# A minibinder for a MerR family regulator

The target is a MerR family transcriptional regulator from Pseudomonadota, possibly a single domain of it.

Target sequence: MYIGELAKRSGASARAIRLYESLGLLGQVQRQGSYRVYRDESVALVQMIRQALALGLRLAELAPVLNGDGEPDWDRLAALLAQKRASLRQEIARLERLDQELICIEAEIRACTDLQQRSPACEPVRSRHQQKDASVLETP

Starting minibinder: SFSGLSKKEREALEFFLEHASSVDAQATIRERFEEYLRRRRESGDDDDDDDDFDDLFLALLDAGLDPDDVLAFLQ

Modelled complex:
Amino acid sequence: MYIGELAKRSGASARAIRLYESLGLLGQVQRQGSYRVYRDESVALVQMIRQALALGLRLAELAPVLNGDGEPDWDRLAALLAQKRASLRQEIARLERLDQELICIEAEIRACTDLQQRSPACEPVRSRHQQKDASVLETP
Amino acid sequence: SFSGLSKKEREALEFFLEHASSVDAQATIRERFEEYLRRRRESGDDDDDDDDFDDLFLALLDAGLDPDDVLAFLQ
Repeated sequence: MYIGELAKRSGASARAIRLYESLGLLGQVQRQGSYRVYRDESVALVQMIRQALALGLRLAELAPVLNGDGEPDWDRLAALLAQKRASLRQEIARLERLDQELICIEAEIRACTDLQQRSPACEPVRSRHQQKDASVLETP
Repeated sequence: SFSGLSKKEREALEFFLEHASSVDAQATIRERFEEYLRRRRESGDDDDDDDDFDDLFLALLDAGLDPDDVLAFLQ
């Protein structure tokens, strides 16, 4: 089939299909004269690419899975999805730890500020940066 | 000449040039983008123009653009 029919059947734009081909995601594309001729299997392949993109995979990540003559390696795709989930879970956990650290620092500052209002001897933690500037004060 | 670009086409070209890896890559992108647009105006894109469109994509990828950004602007 030509690109217009592939676009219609797969739901991708013709421009998207050409980009997929330029990245090698569609395998070898046959020619009839000067025109590209796509196999019927290309419909399912383009649909799978679209679904992977909707799930947040990148085109560059798909190339190793799909670059073998246009037949997808389903085991490699499943492994890629599992790796993507694991990486996202690790990043979420890291960001959650960072958020907890900031919450703790904020609570320490609030507690010190409250004590400073009731007991002026408390020194705020934030003056560490200004203590770098005030290192002149430590050098009489 | 880029006179007659749509707003969307102009924004896409500006994005590609801003993110190109070098001045030589920018010059190549401009050339391929102009040829692509010329072919579209002549209403022959679905015939012999496949290679011009592919040449634009290859130039963008060689310039270091993210394929996902290219896809987003072509949609």

All structures and binding changes described here are a computer model's predictions, not measurements.

## The binder's third helix

Trial 1 makes the replacement D47R in the binder's third helix. The starting design has no reliably modelled position on the target, so Asp47 has no known partner. Predicted affinity is essentially unchanged. Reversing this charge leaves the placement just as uncertain, and the starting design remains the parent, the best design so far and the basis for the next edit.

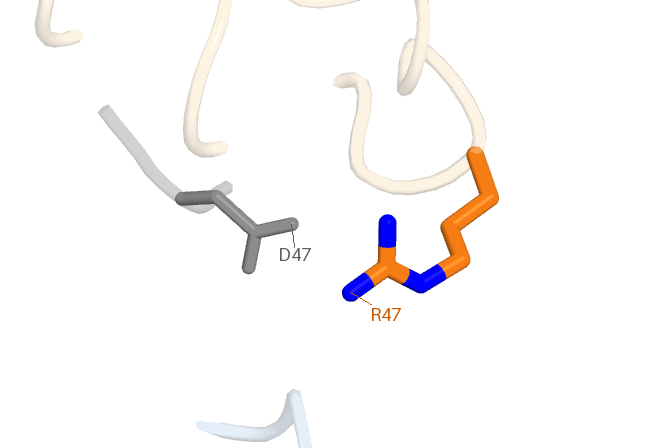
D47R, with the old binder laid onto the new pose and no target residue near enough to draw; close-ups show old side chains in gray, new ones in orange and target residues in blue. Here and below, any dashes link polar atoms that lie close in one sampled model; only those that persist from model to model count as bonds in the text.

Trial 2 pairs F57Y with L61V farther along the helix, where neither original residue can yet be assigned contacts. The variant is a poorer predicted binder and is set aside. It adds a hydroxyl to one side chain and shortens the other, but with no dependable pose, contacts cannot explain the decline.

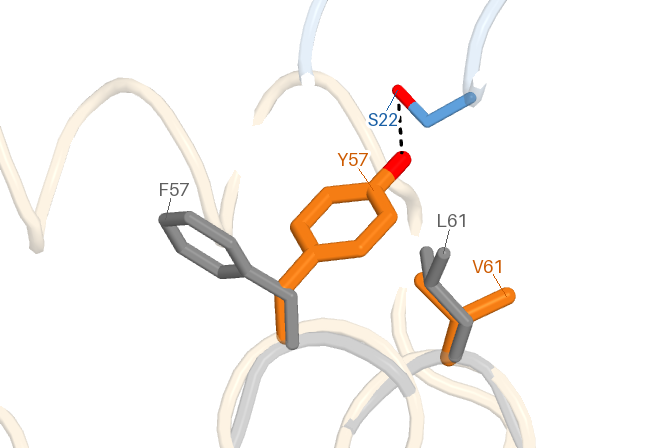
F57Y and L61V with target Ser22, the old binder laid onto the new pose.

Trial 3 combines F57L with L58R, again at positions without established partners. Predicted affinity increases sharply, and this design becomes the parent. The binder now has a defined pose, with Leu57 resting against Arg18, Leu19 and Ser22 on a target helix, while Arg58 makes no consistent contact. Leucine may fit this surface better than an aromatic ring does, and arginine may be a better residue to leave exposed. The trial cannot divide the credit between them.

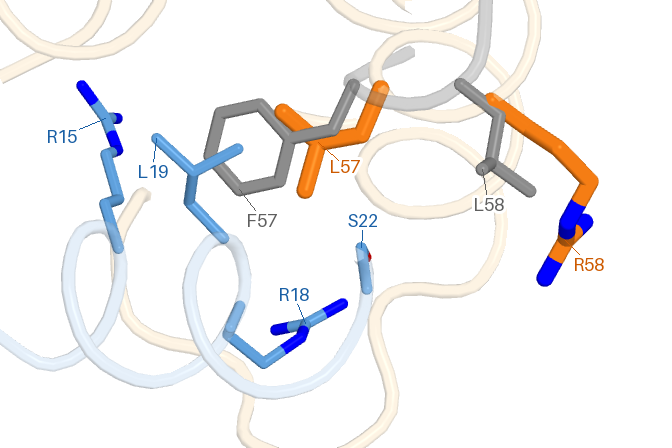
F57L and L58R with target Arg15, Arg18, Leu19 and Ser22.

## Around the target's Arg15 and Arg18

Trial 4 introduces Y36K in helix 2 and D48E in helix 3. In the parent, Tyr36 hydrogen-bonds to target Arg15, while Asp48 lies against target Ile3 and Tyr35 and forms a backbone hydrogen bond with target Arg36. The pair is predicted to impair binding severely and is dropped.

Neither new residue holds a contact, and the binder shifts. Its Asp49 and Asp50 lose their links to target Ser34 and Arg18. Binder Arg40 moves away from target Arg15, but binder Lys8 brings another positive charge close to it. The lost hydrogen bonds are a plausible cause, though either replacement could be responsible.

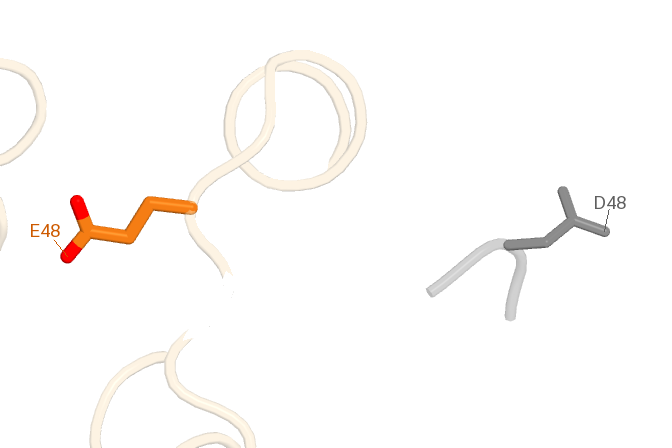
D48E, with the old binder laid onto the new pose and no target residue within drawing range.

Trial 5 changes two neighbors in helix 3 with F53H and D54A. Phe53 packs against target Arg15 and Arg18, and Asp54 forms salt bridges with target Arg18 and Arg36. The result is a much poorer predicted binder, which is not kept. It can no longer be placed with confidence. The edits swap a nonpolar ring for a smaller polar one and remove a hydrogen-bond acceptor, probably leaving the target's arginines with too little to hold.

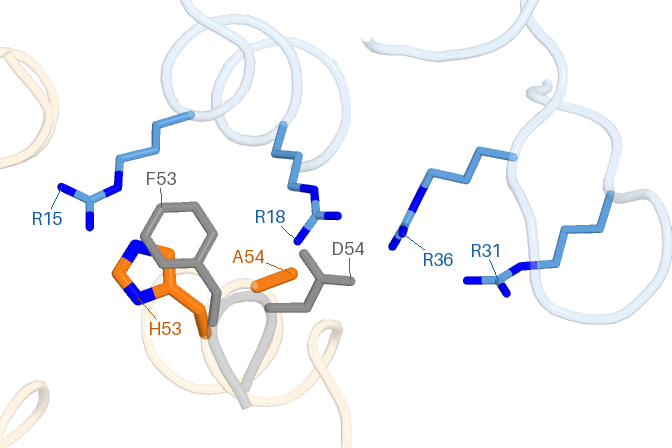
F53H and D54A with target Arg15, Arg18, Arg31 and Arg36.

## The fourth helix and the loop before it

Trial 6 tests V70I in helix 4, where Val70 touches target Leu19. The replacement is predicted to be harmless but brings no clear gain, so the parent stays. Ile70 keeps the same partner, and binder Leu74 picks up contacts with target Arg15 and Leu19. This hydrophobic spot seems to accept either branched side chain.

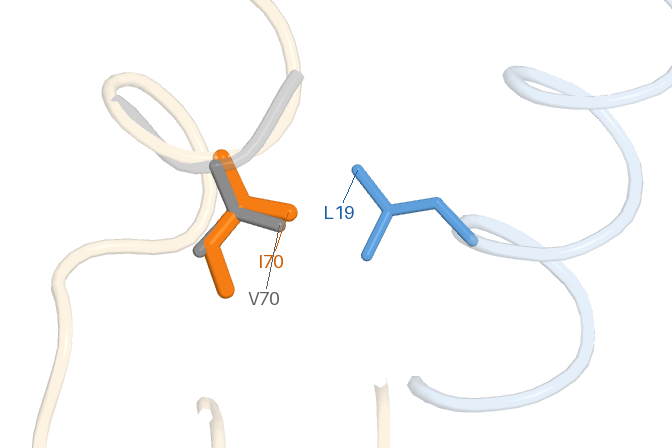
V70I beside target Leu19.

Trial 7 makes D66W in the loop leading into helix 4. Here Asp66 forms a salt bridge with Arg58, which sits on a loop of the target. Predicted affinity decreases steeply, and the variant is discarded. No reliable pose remains. Tryptophan cannot supply the negative charge, and its bulk may disturb the turn, where a small aspartate is well suited to capping the start of a helix.

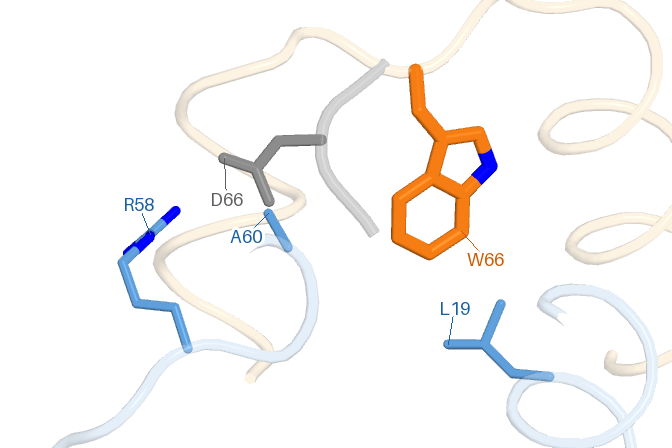
D66W with target Leu19, Arg58 and Ala60, the variant laid onto the earlier design's pose.

Trial 8 puts in two tyrosines, D48Y and D68Y. Asp48 contacts target Ile3, Tyr35 and Arg36. Asp68, in helix 4, packs against target Arg58 and Leu59, forms a salt bridge with that arginine, and hydrogen-bonds to the backbone of target Leu59 and Ala60. Together the replacements are predicted to be very harmful, and neither is carried forward. The pose becomes uncertain. A large ring probably cannot reproduce the close backbone bonding of Asp68, although the change at position 48 may contribute too.

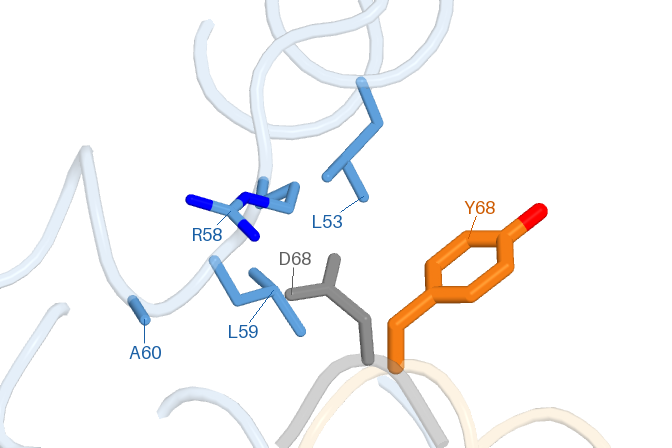
D68Y with target Leu53, Arg58, Leu59 and Ala60.

## The middle of helix 3

Trial 9 replaces the aspartate that bridges target Arg18 and Arg36, using D54S alone. Predicted affinity holds about level, and the parent is retained. Ser54 hydrogen-bonds to both arginines. Elsewhere, binder Asp48 gains a backbone hydrogen bond with target Arg18, and binder Leu74 meets target Arg15 and Leu19. A full negative charge therefore looks dispensable at position 54, at least when a polar group still engages the arginines.

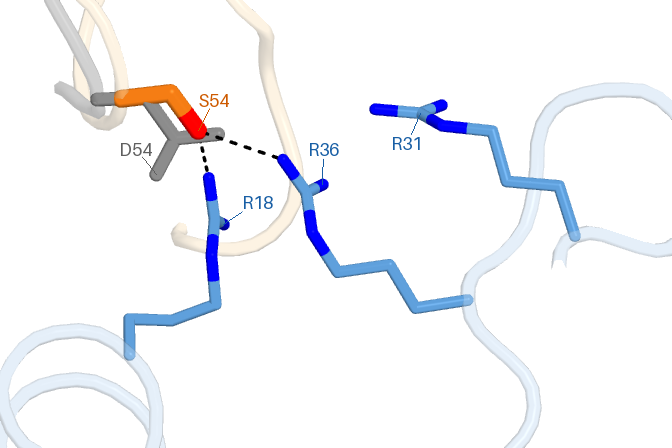
D54S with target Arg18, Arg31 and Arg36.

Trial 10 couples R40E with D54W. Binder Arg40, in helix 2, sits near the like charge of target Arg15, while Asp54 makes its salt bridges to target Arg18 and Arg36. This combination is predicted to impair binding and is left behind.

Glu40 finds no stable partner. Trp54 packs against target Arg15, Arg18 and Leu19, and binder Leu74 again touches the target, but the salt bridges are gone. Extra packing may be a poor substitute for the polar bonds that aspartate and serine both provide, though the effect of R40E cannot be separated out.

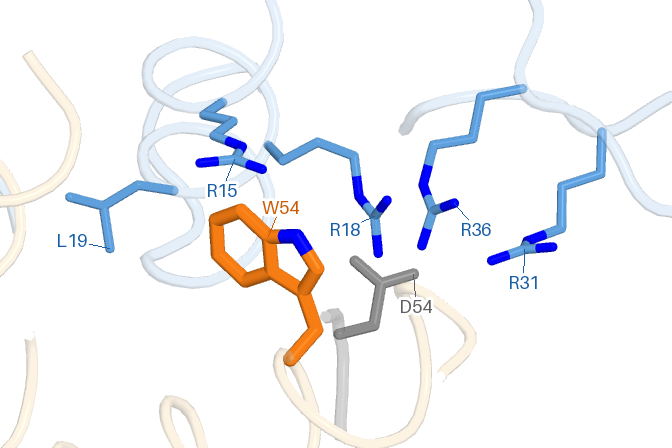
D54W with target Arg15, Arg18, Leu19, Arg31 and Arg36.

Trial 11 makes D50L, one helical turn before position 54. Asp50 meets the target through a backbone hydrogen bond with Arg18. Predicted affinity increases, making this variant the new parent.

Leu50 packs against target Ile3, Ala14 and Arg18, and binder Asp54 now packs on that arginine as well. Binder Asp48 and Asp49 give up contacts with target Tyr35 and Ser34. The likely benefit is that leucine covers a nonpolar patch, including the hydrocarbon stem of the arginine, which aspartate suits poorly.

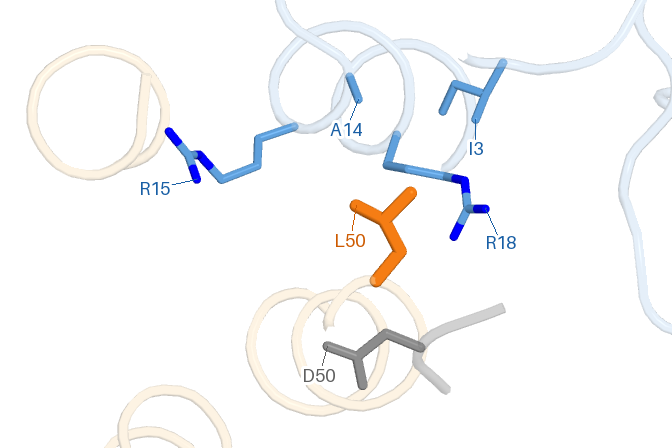
D50L with target Ile3, Ala14, Arg15 and Arg18.

## Along the target's helix, from Arg15 to Leu23

Trial 12 tries L61H near the end of helix 3, where Leu61 nestles against target Leu19 and Leu23. Histidine is predicted to be strongly harmful, so leucine stays. The binder loses its defined placement, probably because a polar ring pressed against two leucines finds no hydrogen-bond partners to make up for the water it sheds.

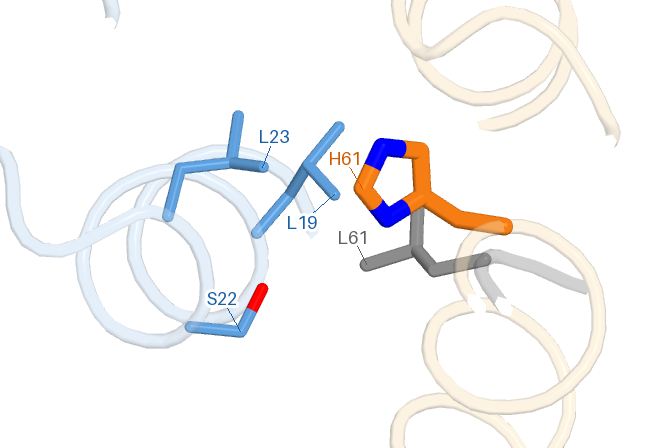
L61H with target Leu19, Ser22 and Leu23.

Trial 13 applies F53P to the residue whose ring lies against target Arg15 and Arg18. There is a large decrease in predicted affinity, and the parent is unchanged. Once again no trustworthy pose emerges. Proline removes the flat surface offered to the arginines and may also bend helix 3. Both variants lacking Phe53 fare badly, which suggests that its ring matters, but each carries a second possible cause: a distorted backbone here and D54A earlier.

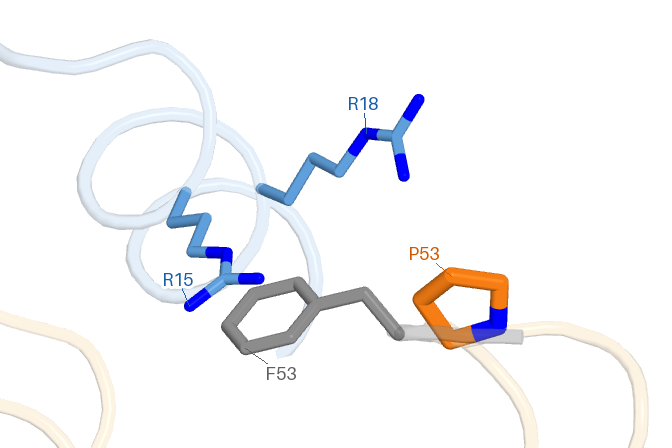
F53P with target Arg15 and Arg18.

## The two flanks of the interface

Trial 14 makes D68N in helix 4. Asp68 packs against target Arg58 and Leu59, pairs with the arginine's charge, and hydrogen-bonds to the backbone of target Leu59 and Ala60. The replacement is predicted to improve binding and is carried into the parent.

Asn68 keeps the packing and the bond to target Leu59, but loses the salt bridge and the bond to target Ala60. The contacts alone do not explain the gain. Perhaps a neutral amide is easier to bury beside a leucine, especially with binder Asp66 already supplying a charge for target Arg58.

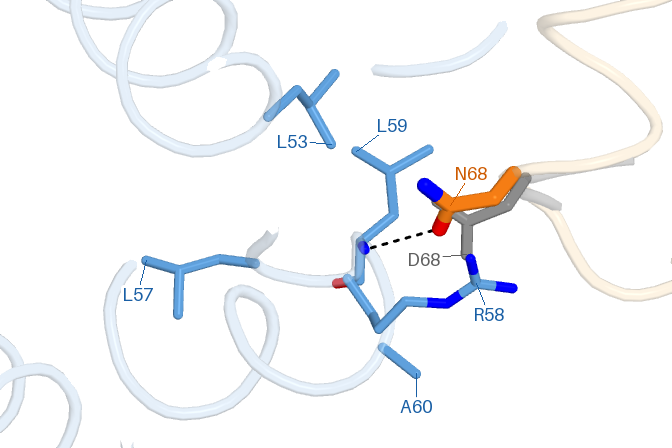
D68N with target Leu53, Leu57, Arg58, Leu59 and Ala60.

Trial 15 moves to the opposite flank with Y36L and D47E. In the current parent, Tyr36 only grazes target Arg15, and Asp47 just brushes target Ile3. The variant is neither a better nor a poorer predicted binder and is not adopted.

Neither new side chain keeps a regular contact. Binder Asp48 and Asp51 gain salt bridges with target Arg15 and Arg36, respectively, and binder Leu50 settles against target Ile3. Meanwhile binder Phe53 slips off target Arg18, and binder Arg58 loses a hydrogen bond that it makes in the parent to the backbone of target Ser22. These gains and losses may roughly cancel.

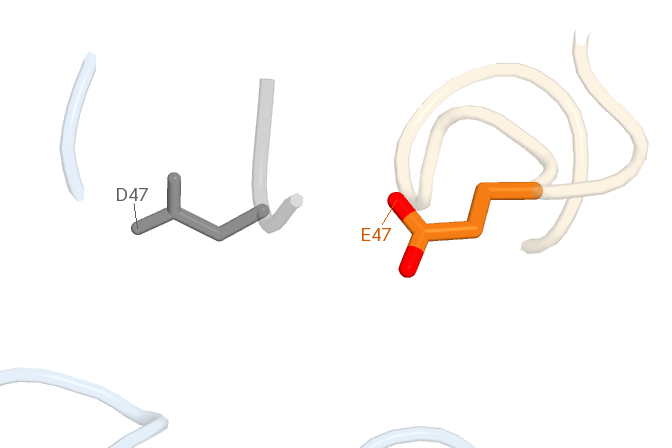
D47E, with the old binder laid onto the new pose and no target residue close enough to show.

Trial 16 introduces L71S in helix 4, where Leu71 rests on target Ala16 and Leu19. The change is predicted to impair binding greatly and is rejected. Ser71 makes only glancing contact with target Leu19, Tyr20, Leu53 and Leu59, and binder Arg58 loses its bond to target Ser22. Serine is probably too small and polar to fill this largely hydrophobic hollow.

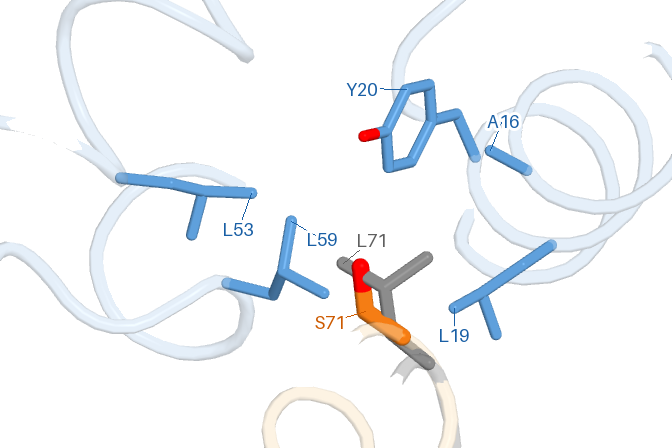
L71S with target Ala16, Leu19, Tyr20, Leu53 and Leu59.

Trial 17 tests D47E by itself, lengthening the side chain that lightly touches target Ile3. Predicted affinity stays about the same, so the parent stands. Glu47 has no persistent partner, suggesting that this position lies at the margin of the interface.

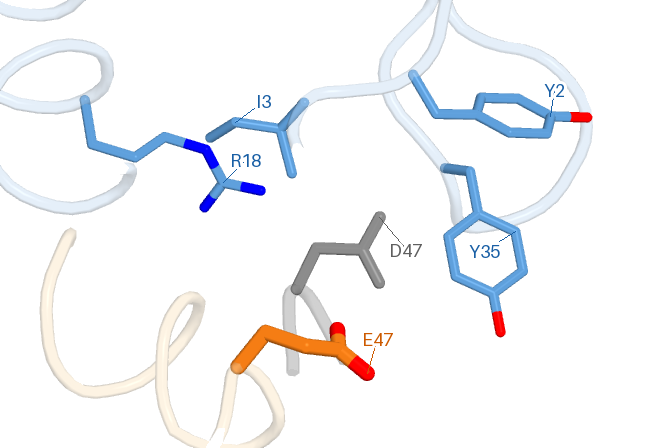
D47E with target Tyr2, Ile3, Arg18 and Tyr35.

## What this target wants from a binder

The best design is the one from trial 14, carrying D50L, F57L, L58R and D68N. It is a far better predicted binder than the start, with a confidently modelled interface.

Final sequence: SFSGLSKKEREALEFFLEHASSVDAQATIRERFEEYLRRRRESGDDDDDLDDFDDLLRALLDAGLDPNDVLAFLQ

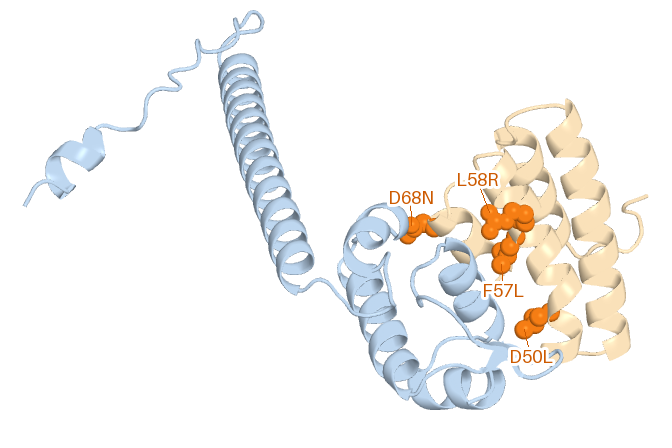
The final complex, with the target in pale blue, the binder in pale orange and the side chains that differ from the start as orange spheres.

The predictions favor a hydrophobic core built around target Leu19. Binder Leu57, Leu61, Val70 and Leu71 all touch it, with Leu61 extending to target Leu23 and Leu71 to target Ala16. Binder Pro67 adds packing against target Leu23 and Leu59. Aliphatic side chains suit this surface, and isoleucine serves as well as valine at position 70. Leu57 arrived together with binder Arg58, which bonds to the backbone of target Ser22 in the final model, so their separate value is unknown.

Around target Arg15 and Arg18, the predictions favor both packing and polar bonds: leucine at binder position 50, phenylalanine at 53, and aspartate or serine at 54 to reach target Arg18 and Arg36. At the target's Arg58 and Leu59 loop, they favor compact polar residues, with aspartate at binder position 66 and asparagine at 68. Position 47 appears to matter little.

The changes that the predictions argue against are polar side chains at binder positions 61 and 71, proline at 53 and tryptophan at 66. Large aromatics at 54 and 68 and replacements of Asp48 also look risky, though they were tried only alongside other edits.